# Reshaping a nanobody interface against RhaS

The target is RhaS, the L-rhamnose operon regulatory protein, from Bacteroidia. The sequence used here may be a single domain of it.

Target: MFFKKMVEVVKENINNSSFSKDDFAAAMNVSSSLLYKKVKSLTNLSPSEFIKSIRLDFSLELIQMQKYSVTEVSELSGFSSVAYFSTVFRKHYGKSPTQIF

Starting nanobody: EVQLVESGGGLVRAGGSLRLSCAASLRGFSLNSYTIGWFRQDPGKEREFVAAINWAVGTTSYPDSVKGRFTISKDNARNAVYLQMNNLKPEDTAVYYCAVGFGFSTDPSEYDYWGQGTQVTVSS

The two are predicted to dock like this:
């Protein structure tokens, strides 16, 4: 299914902070405009927002393993800085990463 | 496609309790990325935030007007959220809406999917 492949492609590139919506479209073998339409219809998110959501879900899994620092979680999840990661995480979940561990 | 079905509204005397339910289904994507909120609307007014819960981590928020009286909770098995409303007052009378949005927010404009609403009437 197209949705399952969307998740797999983003997860395969999750720690690559340079993985853009255009890279996503290329990996899905579709145009950027088609990718936008399909991602939006399936998730109500843009491709960039979808990539961010998968990274955040992954980061939460890493935090719950209790094996990594916040800095390590940020890097492994493909965020370019800890500060940005913390801001985006808090906006998404309503708590900062350190409030969860 | 997201489907929301509210239930549990009705008429209750001041000081009483009601429990609202919202059953949610999200086609192709898990509820982990979403926040479920309750909003209410008085005739002639804007929708007012009542409660929210982030599905993944359970973060909750309430305005001062209902804090201590209303409790939002979730049921993973049924993909449902509940709003327990205690010590109800006439000013709680409104249509209550369940809504789903991406990320955590108290702003109704951040919620993309809305239920049909359920009437809550609190008599004095």
């Amino acid at each position: 299914m197209f949705f399952k492949k969307m998740v797999e492609v983003v997860k395969e590139n999750i720690n690559n902070s340079s993985f853009s919506k255009d890279d996503f479209a290329a990996a899905m073998n579709v145009s950027s405009s088609l990718l936008y339409k399909k991602v939006k219809s399936l998730t109500n998110l843009s491709p960039s927002e979808f990539i961010k959501s998968i990274r955040l879900d992954f980061s939460l899994e890493l935090i719950q393993m209790q094996k990594y620092s916040v800095t390590e979680v940020s890097e492994l999840s493909g965020f370019s800085s800890v500060a940005y990661f913390s801001t985006v995480f808090r906006k998404h979940y309503g708590k900062s990463p350190t409030q969860i561990f | 496609e997201v489907q929301l079905v509210e239930s549990g509204g009705g008429l209750v005397r001041a000081g009483g309790s009601l429990r609202l339910s919202c059953a949610a289904s999200l086609r192709g994507f898990s509820l982990n990325s979403y926040t479920i909120g309750w909003f209410r609307q008085d005739p002639g007014k804007e929708r007012e935030f009542v409660a929210a819960i982030n599905w993944a981590v359970g973060t909750t928020s309430y305005p001062d007007s209902v804090k201590g009286r209303f409790t939002i909770s979730k049921d993973n098995a049924r993909n449902a959220v509940y709003l327990q409303m205690n010590n109800l007052k006439p000013e709680d009378t409104a249509v209550y809406y369940c809504a789903v949005g991406f990320g955590f927010s108290t702003d109704p404009s951040e919620y993309d999917y809305w239920g049909q609403g359920t009437q809550v009437t609190v008599s004095s």

The starting design meets the target with all three CDR loops. In CDR1, Phe29 rests on target Phe3, and Tyr34 hydrogen-bonds to the backbone of target Thr43. CDR2 gathers around target Tyr93, using Asn54, Ala56, Val57 and Thr59. In CDR3, Phe102 lies against target Leu45, Ser53 and His92, Phe104 pairs its backbone with that of target Lys91 and His92, and Asp112 and Tyr113 meet target Asn44. Numbering runs sequentially along each chain, with no antibody scheme.

Every structure and binding outcome here comes from computation, not experiment. Each mutant is made from, and compared with, the best design so far, called the parent.

1. Ser33Asn/Gly103Ser/Phe104Leu is predicted to bind worse. In the parent, Ser33 and Gly103 only graze the target, while Phe104 covers target Tyr93 and Gly94. The mutant has no reliable pose. Losing that flat aromatic surface could be costly, but the three replacements cannot be separated.

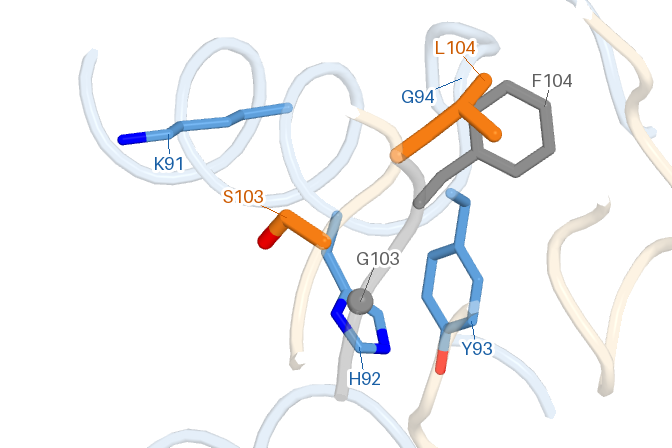
Phe104Leu and Gly103Ser near target Lys91, His92, Tyr93 and Gly94, with old side chains gray, new ones orange and target residues blue. Throughout, dashed lines are the polar contacts of just the one model drawn; some don't hold up in repeat predictions, and the text doesn't count them.

2. Tyr34Arg/Phe102Leu/Asp112Glu gives a large predicted loss. It alters the residues that bond to target Thr43 and Asn44 and shrinks the side chain lying over target Leu45 and His92. The model cannot place this mutant with confidence, so it is unclear which disturbance matters most.

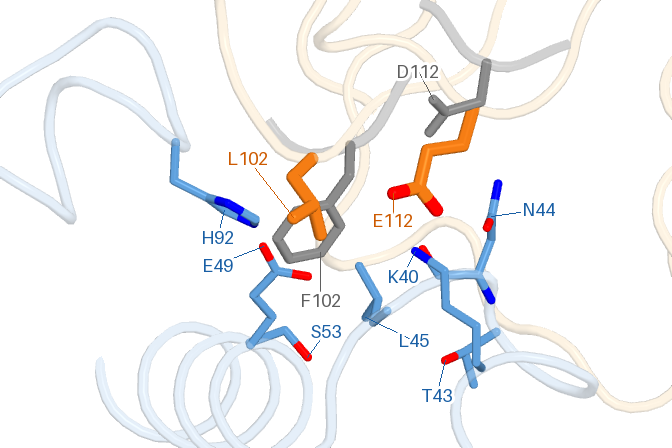
Phe102Leu and Asp112Glu with target Asn44, Leu45, Ser53, His92 and their neighbors.

3. Tyr113Leu leaves predicted binding about the same. Leucine sits against target Asn44 as tyrosine does, suggesting that this contact needs no aromatic ring. Nearby, the nanobody's Asp112 loses its hydrogen bond to target Asn44, while Phe102 picks up target Glu49 and Lys52. The parent stays.

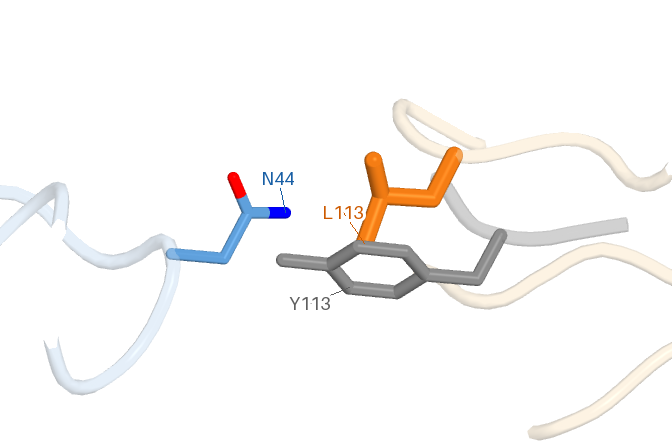
Tyr113Leu beside target Asn44.

4. Thr59Asn is computed to be unfavorable. The parent's threonine hydrogen-bonds to the backbone of target Tyr93 and fits against Gly94 and Lys95. Asparagine can also donate a hydrogen bond, but its polar group sits farther out and it lacks the methyl. That may spoil the fit, though the mutant's pose is too uncertain to tell.

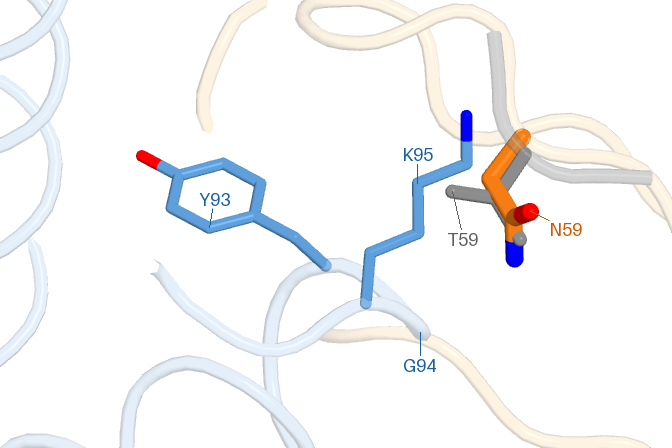
Thr59Asn beside target Tyr93, Gly94 and Lys95.

5. With Asn54Arg, the nanobody is predicted to bind far worse. Asn54 hydrogen-bonds to the backbone of target His92 while tucked against Tyr93. No dependable pose emerges for arginine, whose long, charged side chain probably cannot reproduce such a close-range arrangement.

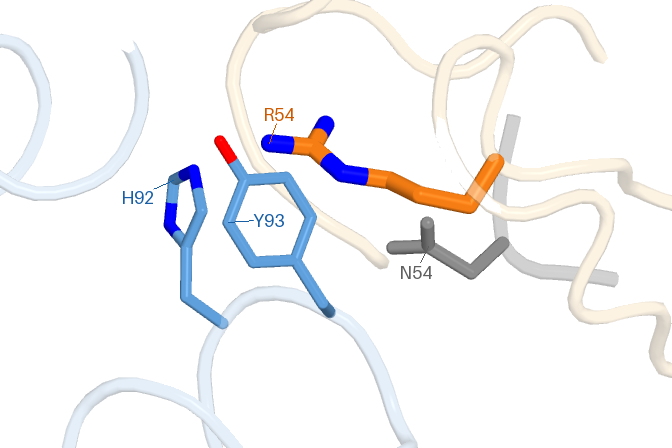
Asn54Arg next to target His92 and Tyr93.

6. Gly103Pro brings a predicted loss. Glycine makes only glancing contact with target Lys91 and His92, but it lies between the nanobody's well-engaged Phe102 and Phe104. Proline restricts the backbone and removes its NH, which could misplace those neighbors. There is no trustworthy pose to confirm this.

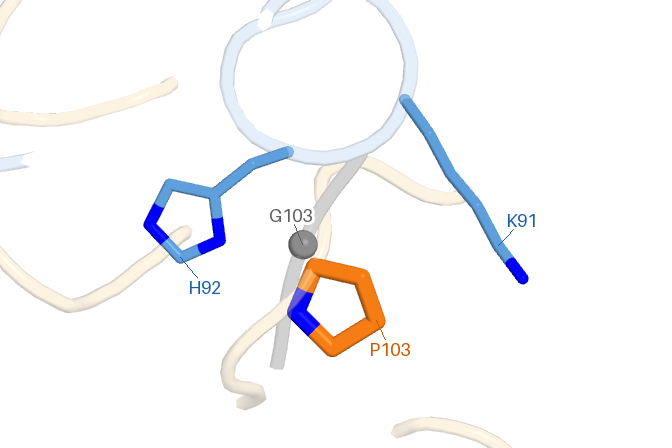
Gly103Pro near target Lys91 and His92.

7. Asn54Thr is computed to be strongly unfavorable, and its pose is also unresolved. Threonine is small and polar, but its hydroxyl may fall short of the target His92 backbone. Since both a longer and a shorter side chain fare badly, the site seems to favor asparagine's particular reach and amide group.

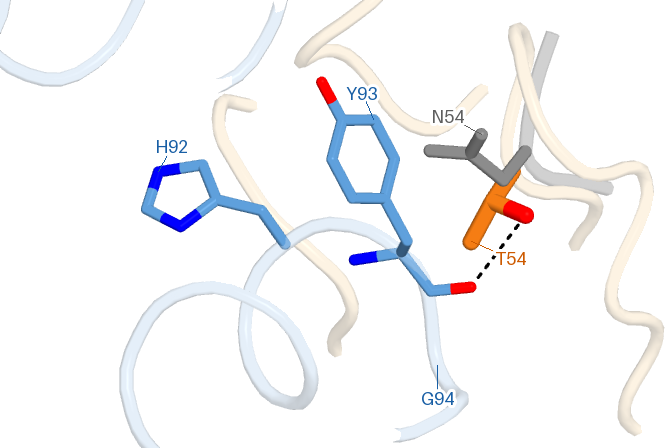
Asn54Thr with target His92, Tyr93 and Gly94.

8. Ser33His yields a predicted gain. Serine hardly reaches target Asp57 and His92, whereas histidine hydrogen-bonds to both and fits against them and Ser53. A ring that can donate and accept hydrogen bonds seems well suited to this polar patch. Some contacts fade elsewhere, including that of the nanobody's Phe29 with target Phe3. This mutant becomes the parent.

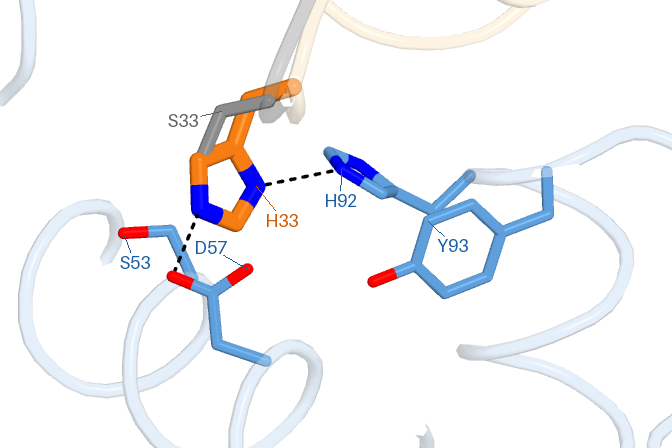
Ser33His among target Ser53, Asp57, His92 and Tyr93.

9. Gly28Met/Tyr34Phe/Gly103Ser is predicted to bind far better and is carried forward. Gly28 has no lasting contact, but methionine lies across target Phe3 and Leu42 and forms a backbone hydrogen bond with Leu42. Phe34 settles on target Leu45, where the parent's tyrosine only skims Thr43, and Ser103 meets target Lys91. The nanobody's Phe29 regains target Phe3 and its framework Val2 reaches target Asn44, although His33 loses some contacts. Better coverage of hydrophobic surface is a plausible explanation, but no single replacement can take the credit.

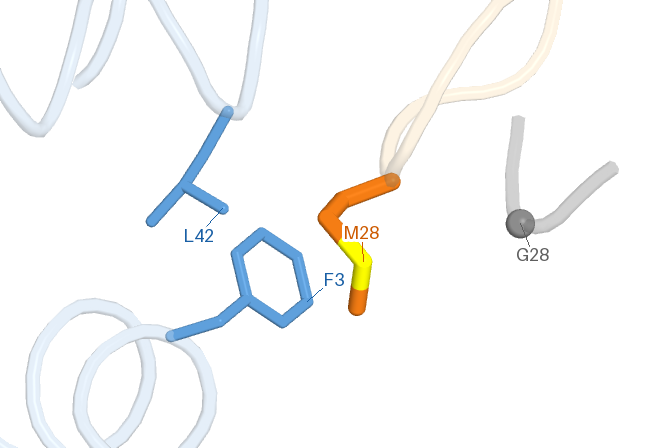
Gly28Met beside target Phe3 and Leu42.

10. Phe29Leu/Gly58Ser/Thr106Ser is computed to be favorable, making it the next parent. Leucine occupies the same largely hydrophobic site as phenylalanine, among target Phe3, Thr43, Leu45 and Phe50. Positions 58 and 106 have no persistent target contact before or after. The nanobody's His33 gains a hydrogen bond to target Ser53, while Val2 loses its backbone bond to target Asn44. These small shifts do not clearly explain the gain.

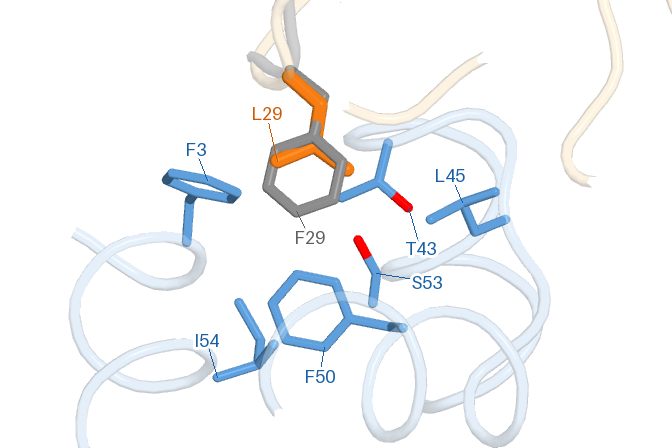
Phe29Leu with target Phe3, Thr43, Leu45, Phe50 and nearby residues.

11. Leu26Ile/Arg27Phe/Phe34Trp results in a predicted loss. Arg27 hydrogen-bonds to the side chain and backbone of target Ser41 and leans on Leu42, while phenylalanine keeps none of this. Ile26 gives up a faint contact with target Asn44, and Trp34 keeps target Leu45 but not Asn44. The nanobody's Leu29 also slips off target Leu45, so the cost may be spread across CDR1.

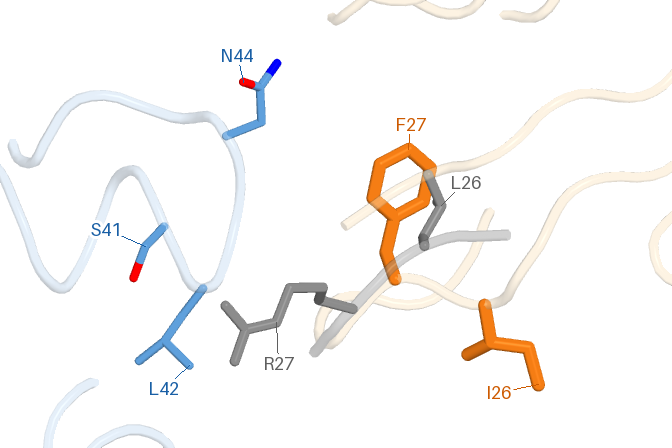
Arg27Phe and Leu26Ile near target Ser41, Leu42 and Asn44.

12. Arg27Gln makes little difference to predicted binding, and the parent is kept. Glutamine still leans on target Leu42 but drops the bonds to Ser41, while the nanobody's Val2 recovers its backbone bond to target Asn44. Arginine's charge and its bonds to Ser41 therefore look dispensable, at least when these other contacts hold.

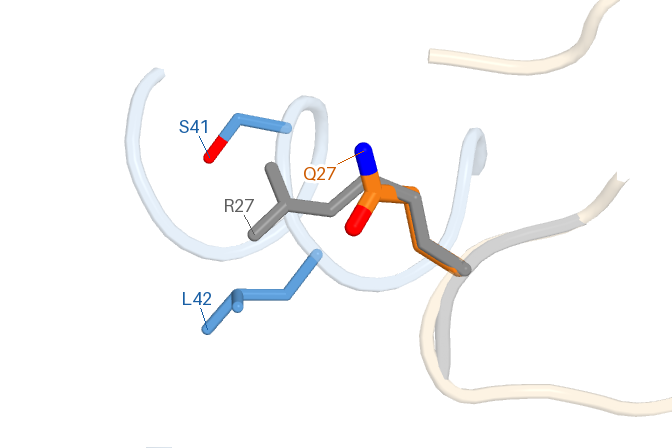
Arg27Gln beside target Ser41 and Leu42.

13. Leu29Phe/Ser103Arg/Asp112Asn is predicted to bind much worse. The pose shifts, leaving Phe29 with only Phe3 from its former site on the target. Arg103 leaves target Lys91 for Asn44, Leu45 and a salt bridge with Glu49. Asn112 touches target Thr43, giving up aspartate's salt bridge to Lys40 as well as its unfavorable closeness to Glu49. Phe29 fits in earlier parents, so the charge changes are the likelier cause of the move.

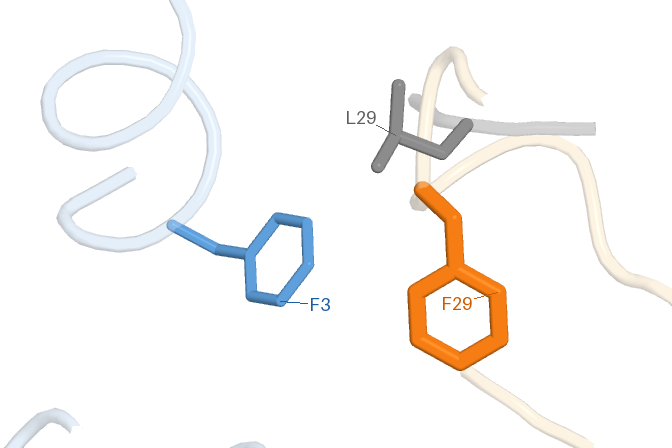
Leu29Phe near target Phe3, with the parent laid onto the mutant's pose.

14. For Phe34Tyr/Ser103Ala/Tyr113Met, predicted binding is essentially unchanged. Tyr34 keeps target Leu45 and hydrogen-bonds to the Thr43 backbone, Ala103 meets target Lys91 as serine does, and Met113 only brushes target Asn44. The nanobody's Met28 loses its backbone bond to target Leu42. Gains and losses may cancel, but serine's hydroxyl does not appear essential. The parent remains.

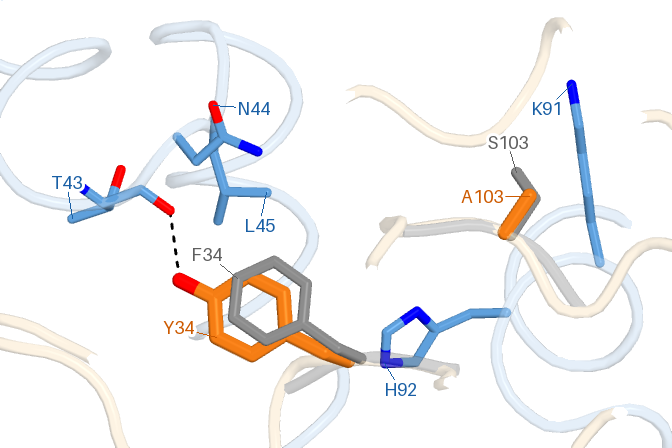
Phe34Tyr and Ser103Ala with target Thr43, Asn44, Leu45, Lys91 and His92.

15. Arg27Asn/Phe102Lys/Phe104His produces a large predicted loss. Asn27 retains only the bond to the target Ser41 backbone, and His104 preserves phenylalanine's contacts. Lys102 forms a salt bridge with target Glu49 but no longer packs against Lys52, Ser53 or His92, and the nanobody's Asp112 loses its bridge to target Lys40. The new charge pair may be a poor trade for broad aromatic contact, though that replacement is not tested alone.

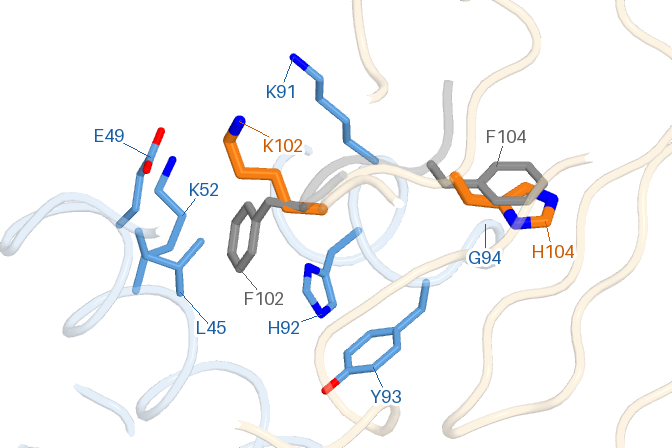
Phe102Lys and Phe104His with target Leu45, Glu49, Lys52 and the stretch from Lys91 to Gly94.

16. Leu29Tyr/Phe34Tyr/Val57Pro is computed to be highly unfavorable, with no convincing pose. Tyr34 is tolerated in mutant 14, so suspicion falls on the other two. Tyr29 would bring a hydroxyl into the hydrophobic site by target Phe3 and Phe50. Pro57 could bend CDR2 where valine fits against target Leu60, Tyr93 and Ile100.

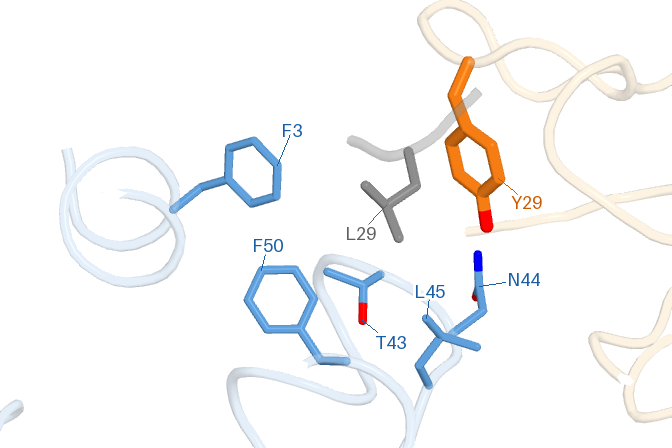
Leu29Tyr near target Phe3, Thr43, Asn44, Leu45 and Phe50, with the mutant laid onto the parent's pose.

17. His33Tyr/Phe34Trp/Phe102Tyr is predicted to bind far worse. Tyr33 rests on target Ser53, Ile54 and Asp57 without histidine's hydrogen bonds. Trp34 again loses target Asn44, and Tyr102 loses target Glu49 and Lys52. The nanobody's Met28 also gives up its backbone bond to target Leu42. Enlarging three rings together may crowd the interface, but their separate effects are unknown.

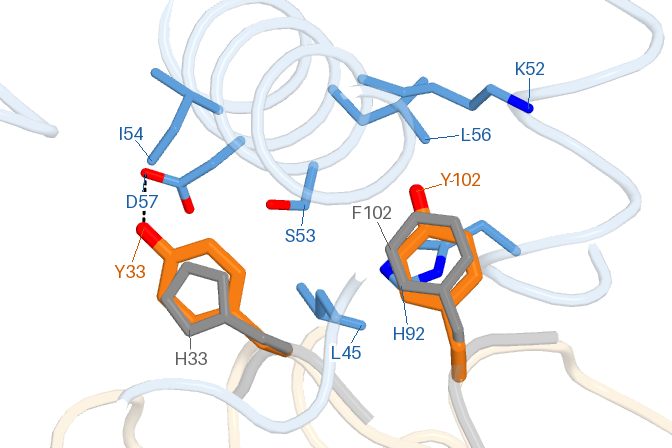
Phe102Tyr and His33Tyr with target Leu45, Ser53, Ile54, Asp57, His92 and their neighbors.

The best design is mutant 10, which carries Gly28Met/Phe29Leu/Ser33His/Tyr34Phe/Gly58Ser/Gly103Ser/Thr106Ser. It is predicted to bind far better than the starting nanobody, and its interface is modelled with confidence.

Final nanobody: EVQLVESGGGLVRAGGSLRLSCAASLRMLSLNHFTIGWFRQDPGKEREFVAAINWAVSTTSYPDSVKGRFTISKDNARNAVYLQMNNLKPEDTAVYYCAVGFSFSSDPSEYDYWGQGTQVTVSS

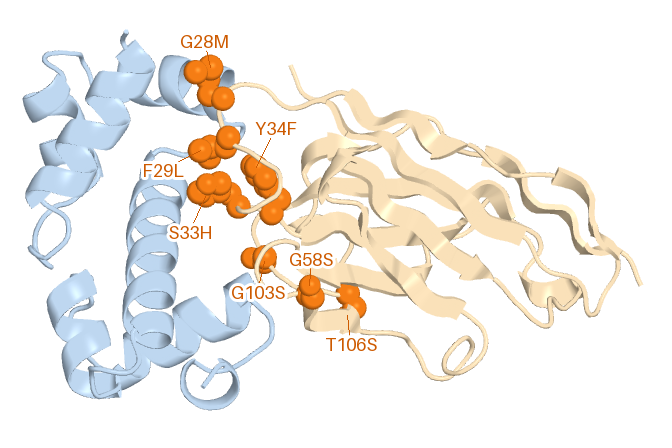
The final complex, with the target pale blue, the nanobody pale orange and side chains that differ from the start as orange spheres.

Against this target, the predictions favor hydrophobic CDR1 side chains over target Phe3, Leu42, Leu45 and Phe50: methionine at nanobody position 28, leucine at 29, and phenylalanine or tyrosine at 34. At 33 they favor histidine, which hydrogen-bonds to target Ser53 and Asp57.

Along the target stretch from Lys91 to Lys95, they favor keeping the nanobody's Asn54 and Thr59 for their bonds to the target backbone, with a small serine or alanine at 103. The best design also retains Val57 against target Leu60, Tyr93 and Ile100, phenylalanines at 102 and 104, and Asp112 opposite target Lys40, though these are changed only in combination. Positions 27 and 113 allow some variation.

The clearest things to avoid are arginine or threonine at 54, asparagine at 59 and proline at 103. Tryptophan at 34, tyrosine at 29 or 33, and lysine at 102 or arginine at 103 are also suspect, but they appear only alongside other replacements. Both mutants that add a salt bridge to target Glu49 show large predicted losses, so a new charge pair is no substitute for a close fit.